# Mutating a minibinder against LSm1

The target is the U6 snRNA-associated Sm-like protein LSm1 from Cyanidiaceae.

Target sequence: MSDALVDDLDKRVLVYLRDGRFFLGYLRSFDQYGNLTLEDATERVVVNDEAFADIPRGLQVFRGENVVLFGAVDSEQRELEFLRKLRRVTEEEIRRMEQAVAEDHAALRRRERLEWPAFDDGAL

Starting binder: QKKRKSPYTRFYIRDPDDPDGPLVKASEPTEENIAIMKDFIEALKEEGRNDGALSVAREMLAYLEENL

Every structure here, and every gain, loss or lack of change, is computed rather than measured.

## 1. Phe11 to His

What happens when the binder's strand residue Phe11 becomes His? Computed binding goes down. Phe11 rests against target Leu69, whereas histidine only grazes Phe70 and Gly71. The smaller, more polar ring probably suits this hydrophobic patch less well.

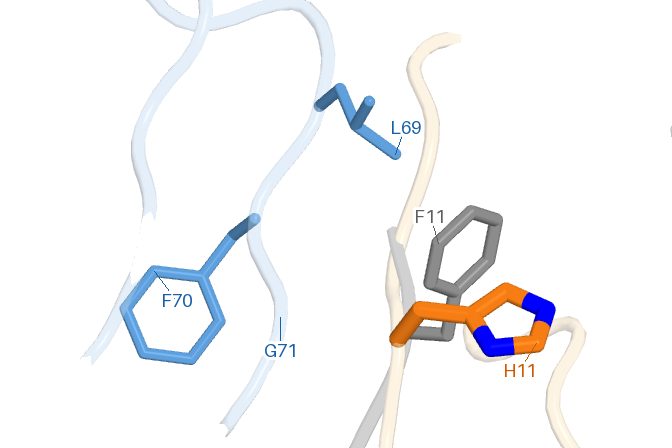
Phe11 to His beside target Leu69, Phe70 and Gly71, with the old side chain gray, the new one orange and target residues blue. Only one of the repeated predictions is pictured each time, with dashes for its possible hydrogen bonds; the text counts only contacts that most of the models share.

## 2. Ile13 to Met, Leu23 to Lys, Asp51 to Ser

How do Ile13 to Met, Leu23 to Lys and Asp51 to Ser fare together? The variant ranks lower. Ser51 replaces a like-charge encounter with target Asp49 by a hydrogen bond. Lys23 bonds to the backbone of target Gly64 but gives up leucine's packing on Val68, and Met13 stays in light contact. Lost packing may outweigh the polar gains.

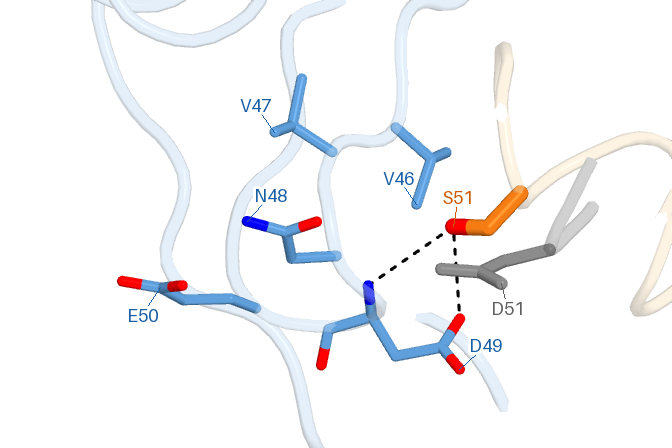
Asp51 to Ser near target residues Val46 through Glu50.

## 3. Phe11 to Tyr, Phe40 to Ile, Ser55 to Gln

What about Phe11 to Tyr with two helix mutations, Phe40 to Ile and Ser55 to Gln? This is a far poorer predicted binder, and it cannot be placed reliably on the target. Both phenylalanines lie against target Leu69 in the working design, so disturbing that cluster is a plausible cause.

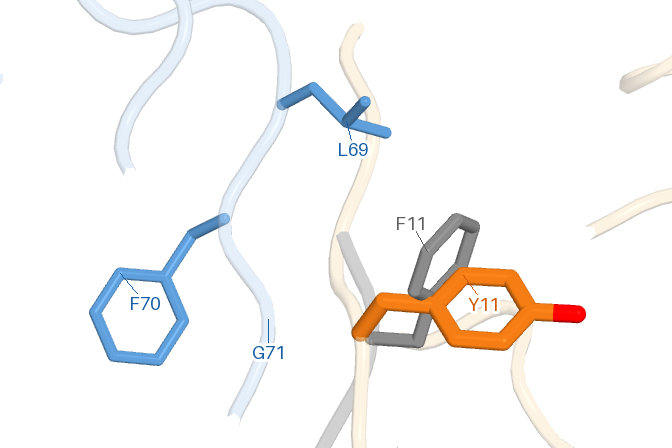
Phe11 to Tyr with target Leu69, Phe70 and Gly71.

## 4. Arg14 to Pro, Leu23 to Ile, Glu47 to Gln

Where do Arg14 to Pro, Leu23 to Ile and Glu47 to Gln lead? The combination is predicted to be harmful. Loop residue Arg14 hydrogen-bonds to the target backbone at Gly64, Val67 and Val68. Proline, which has no hydrogen-bond donor, keeps only the packing on Val68. New contacts from Ile23 to target Met1 and Phe70, and from Gln47 to Phe119, apparently fail to compensate.

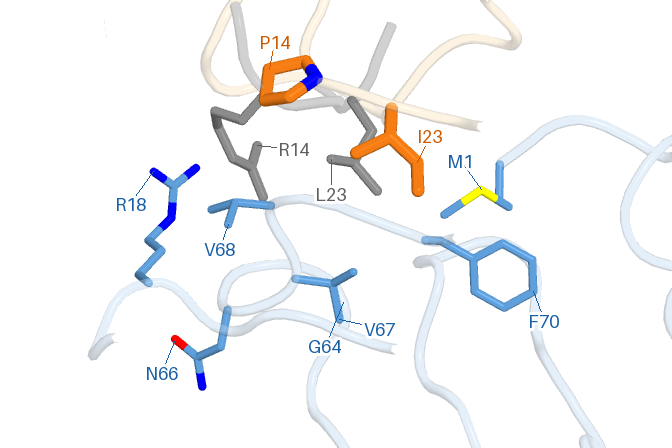
Arg14 to Pro and Leu23 to Ile near target Met1, Gly64, Val67, Val68 and Phe70.

## 5. Tyr12 to Phe

Does removing a hydroxyl from the strand, Tyr12 to Phe, matter? It is predicted to be harmless. Phenylalanine keeps the backbone hydrogen bond and packing with target Phe70 and also reaches Leu5, so the hydroxyl seems dispensable here. The working design stays as it is.

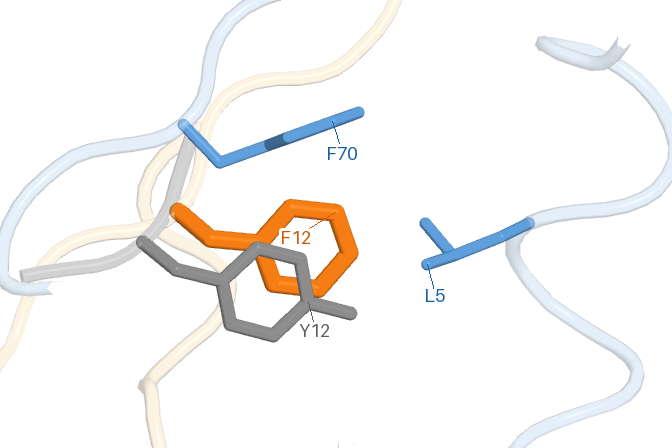
Tyr12 to Phe beside target Leu5 and Phe70.

## 6. Thr9 to Tyr

What does a larger strand residue, Thr9 to Tyr, bring? Computed binding hardly moves, and Thr9 stays. Tyrosine makes a backbone hydrogen bond with target Ala72 and lies along Ala72, Val73 and Asp74. Meanwhile binder Tyr8 and Phe11 lose their packing on Ala72 and Leu69 respectively, so gains and losses may cancel.

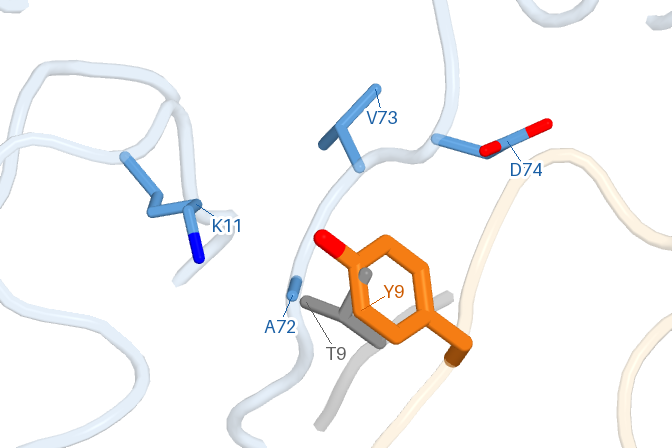
Thr9 to Tyr near target Ala72, Val73 and Asp74, with the old binder overlaid on the new pose.

## 7. Phe11 to Leu, Tyr12 to Leu, Arg14 to His

What follows from Phe11 to Leu, Tyr12 to Leu and Arg14 to His? The set is computed to be unfavorable. The leucines preserve contact with target Leu69 and Phe70, but histidine lacks arginine's hydrogen bonds to Gly64 and Val67. That loss, or the leucines' smaller surface, could be responsible.

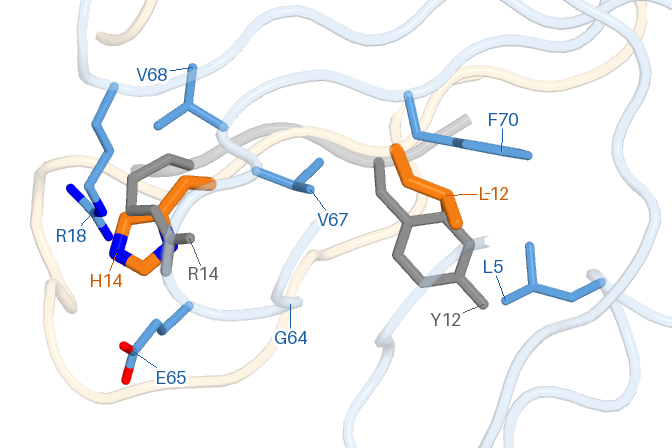
Arg14 to His and Tyr12 to Leu near target Leu5, Gly64, Val67, Val68 and Phe70.

## 8. Ile13 to Met

How does Ile13 to Met behave alone? It ranks about level and is not kept. Methionine settles against target Leu69, but the binder shifts and its Phe11 and Val56 leave that residue. The packing looks redistributed more than improved.

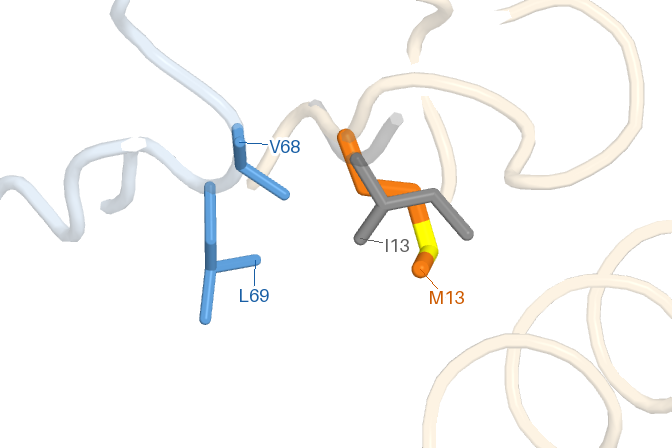
Ile13 to Met beside target Val68 and Leu69.

## 9. Tyr8 to Lys, Tyr12 to Ile, Val56 to His

How does the target receive Tyr8 to Lys, Tyr12 to Ile and Val56 to His? Computed binding drops sharply, and no dependable bound arrangement emerges. In the working design, Tyr8 covers target Ala72 and Val73, Tyr12 meets Phe70, and Val56 touches Leu14 and Leu69. Lysine and histidine probably fit such nonpolar surfaces poorly, though no mutation is isolated.

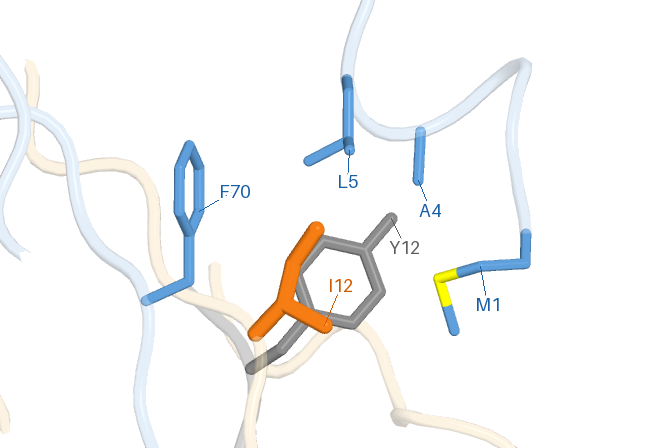
Tyr12 to Ile with target Met1, Ala4, Leu5 and Phe70.

## 10. Pro7 to Met

What does Pro7 to Met do in the loop before the strand? It is predicted to be helpful, and this variant becomes the working design. Proline only brushes the target, while methionine forms backbone hydrogen bonds with target Asp74 and Ser75 and leans on Arg78 and Glu79. A freed backbone NH and a longer side chain may both contribute.

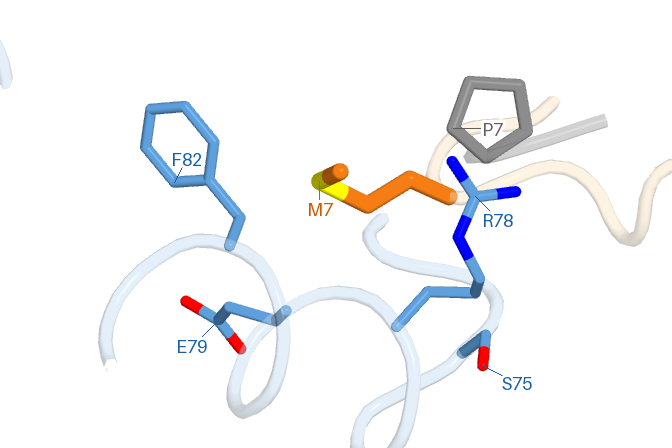
Pro7 to Met near target Ser75, Arg78, Glu79 and Phe82, with the old binder overlaid on the new pose.

## 11. Ser6 to Ala, Arg14 to Gln, Leu44 to Met

With Met7 in place, what comes of Ser6 to Ala, Arg14 to Gln and Leu44 to Met? The predicted effect is neutral, and none is carried forward. Gln14 loses the bonds to target Gly64 and Val67, but keeps the backbone bond with Val68 and removes a positive charge near Arg18. Ala6 stays marginal, while Met44 gains packing on target Tyr16, perhaps helping to balance the loss.

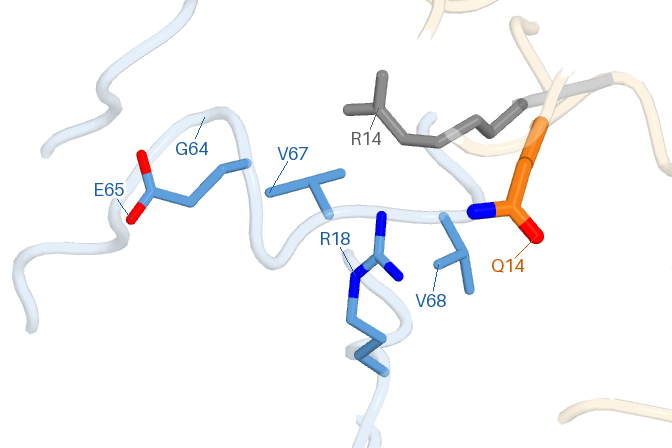
Arg14 to Gln among target Arg18, Gly64, Glu65, Val67 and Val68.

## 12. Met7 to Lys, Arg49 to Met, Glu59 to Tyr

What if charges move, through Met7 to Lys, Arg49 to Met and Glu59 to Tyr? The variant ranks far lower. Glu59's salt bridge with target Arg78 disappears, and tyrosine finds no stable partner. Lys7 puts a positive charge beside that same arginine, while Met49 gains contact with target Tyr16. Poorer electrostatics around Arg78 is a reasonable guess.

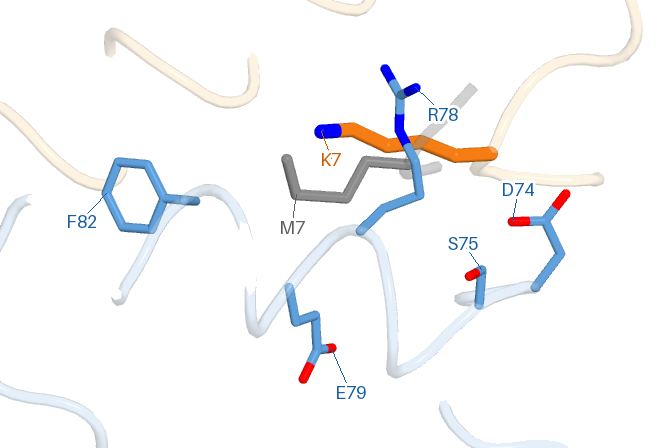
Met7 to Lys near target Asp74, Ser75, Arg78, Glu79 and Phe82.

## 13. Phe40 to Tyr

Does adding a hydroxyl in the first helix, Phe40 to Tyr, matter? It is computed to be strongly unfavorable. Phenylalanine contacts target Val68 and Leu69, and tyrosine retains only Leu69. That modest change hardly explains so large a drop; placing a polar group in a hydrophobic cluster may be the real cost.

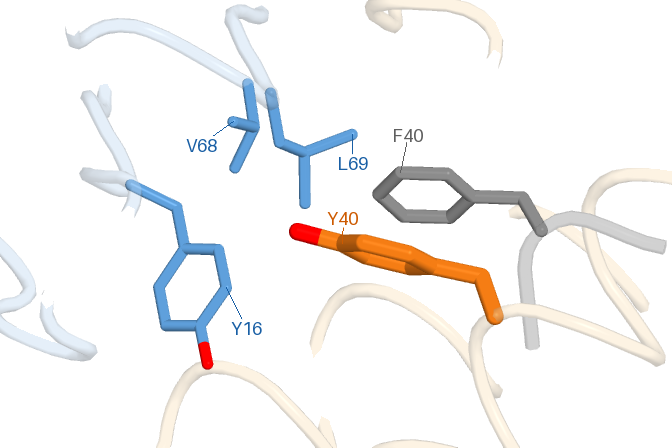
Phe40 to Tyr beside target Tyr16, Val68 and Leu69.

## 14. Asp51 to Asn

And removing a loop charge with Asp51 to Asn? Computed binding is essentially unchanged, so Asp51 remains. Aspartate skims target Val46, while asparagine hydrogen-bonds to the backbone of Gly20. Such a bond may merely replace one with water.

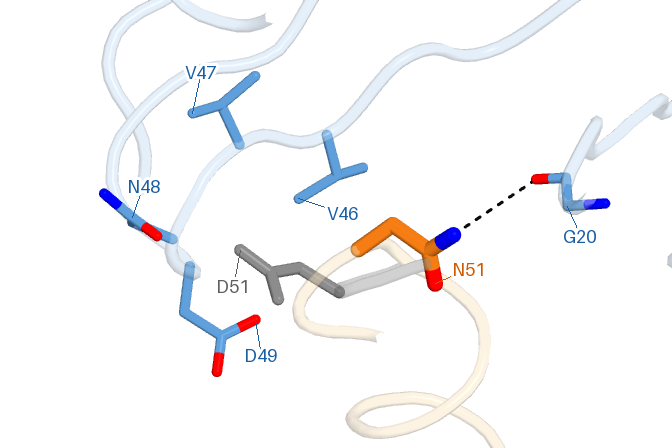
Asp51 to Asn near target Gly20 and Val46 through Asp49.

## 15. Tyr8 to Phe, Asn50 to Thr, Val56 to Ile

What do Tyr8 to Phe, Asn50 to Thr and Val56 to Ile produce? A better predicted binder, which becomes the working design. Phe8 keeps target Leu14 and Val73 and adds Gly71 and Ala72. In the second helix, Ile56 keeps target Leu14, Phe22 and Leu69 and extends to Phe82. Thr50 makes little contact, so fuller hydrophobic packing is the likely explanation, though the credit cannot be divided.

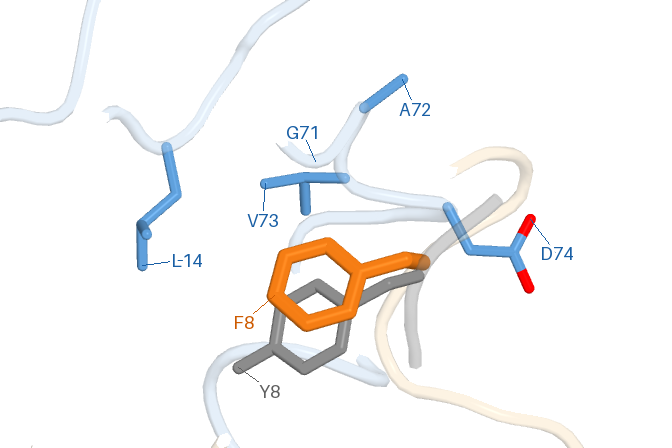
Tyr8 to Phe with target Leu14 and Gly71 through Asp74.

## 16. Leu23 to Phe, Phe40 to Trp, Ser55 to Asn

How does added bulk fare, in Leu23 to Phe, Phe40 to Trp and Ser55 to Asn? Computed binding falls. The binder shifts, and Trp40 abandons target Val68 and Leu69 for Glu115, Trp116 and Pro117. Phe23 still meets target Val67, and Asn55 remains peripheral. Tryptophan may be too large for phenylalanine's site.

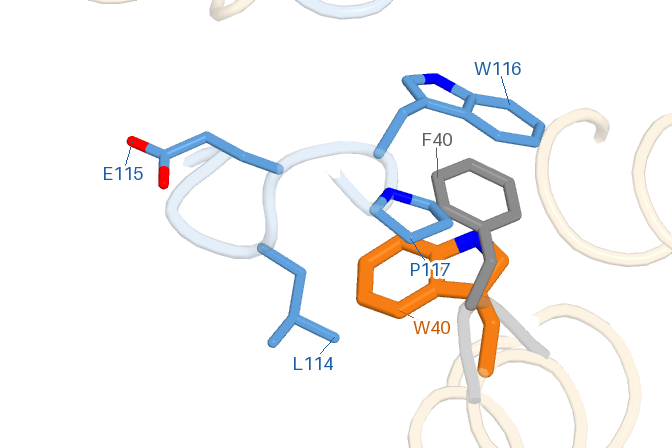
Phe40 to Trp near target Leu114 through Pro117, with the old binder overlaid on the new pose.

## 17. Arg10 to Ser, Leu44 to Arg, Ala53 to Ile

What results from Arg10 to Ser, Leu44 to Arg and Ala53 to Ile? The variant ranks about the same and is not adopted. Ser10 trades a salt bridge with target Asp8 for a hydrogen bond and loses Asp7. Ile53 adds target Phe22 to its Tyr16 contact, possibly compensating, while Arg44 scarcely engages.

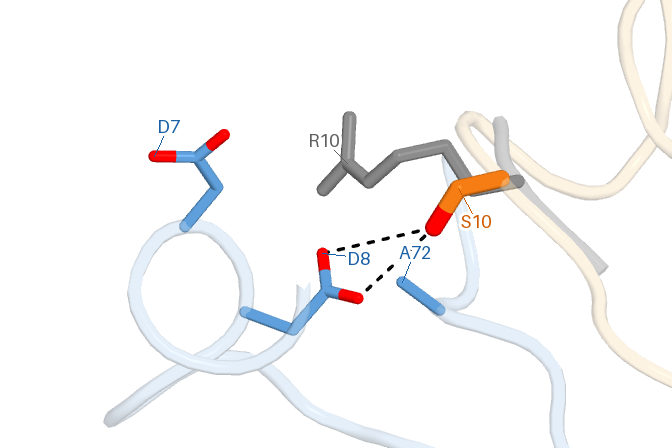
Arg10 to Ser beside target Asp7, Asp8 and Ala72.

## What this target wants from a binder

The best design comes from variant 15 and ranks far above the start. It carries Pro7 to Met, Tyr8 to Phe, Asn50 to Thr and Val56 to Ile.

Final binder: QKKRKSMFTRFYIRDPDDPDGPLVKASEPTEENIAIMKDFIEALKEEGRTDGALSIAREMLAYLEENL

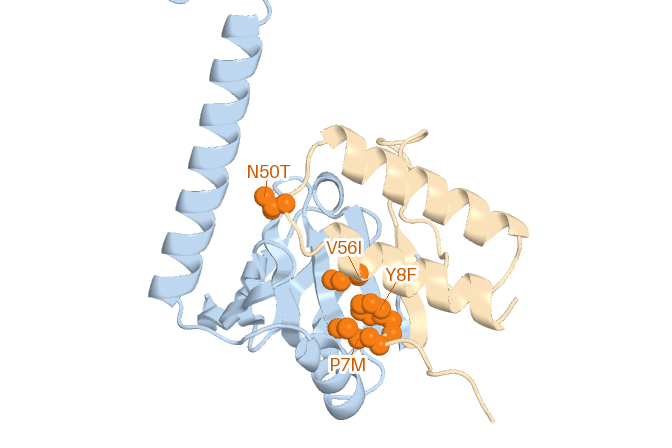
The final complex, with the target pale blue, the binder pale orange and side chains that differ from the start as orange spheres.

The predictions favor a binder whose residues 7 to 14 pair their backbone with target Val68, Phe70, Ala72 and Asp74. Methionine is preferred to proline at binder position 7, and either Tyr or Phe serves at 12 in the starting design. Arg10 and Arg14 add polar contacts, although variants containing Ser10 or Gln14 hold level.

They also favor hydrophobic cover for target Leu14, Phe22, Val68, Leu69 and Phe82, supplied chiefly by binder Phe8, Phe40 and Ile56. The clearest things to avoid are Tyr at binder position 40 and His at 11, each predicted to be harmful alone. Combined mutations warn more tentatively against polar residues at 8 and 56, Pro at 14, Ile or Trp at 40, and a lysine near target Arg78 together with the loss of binder Glu59.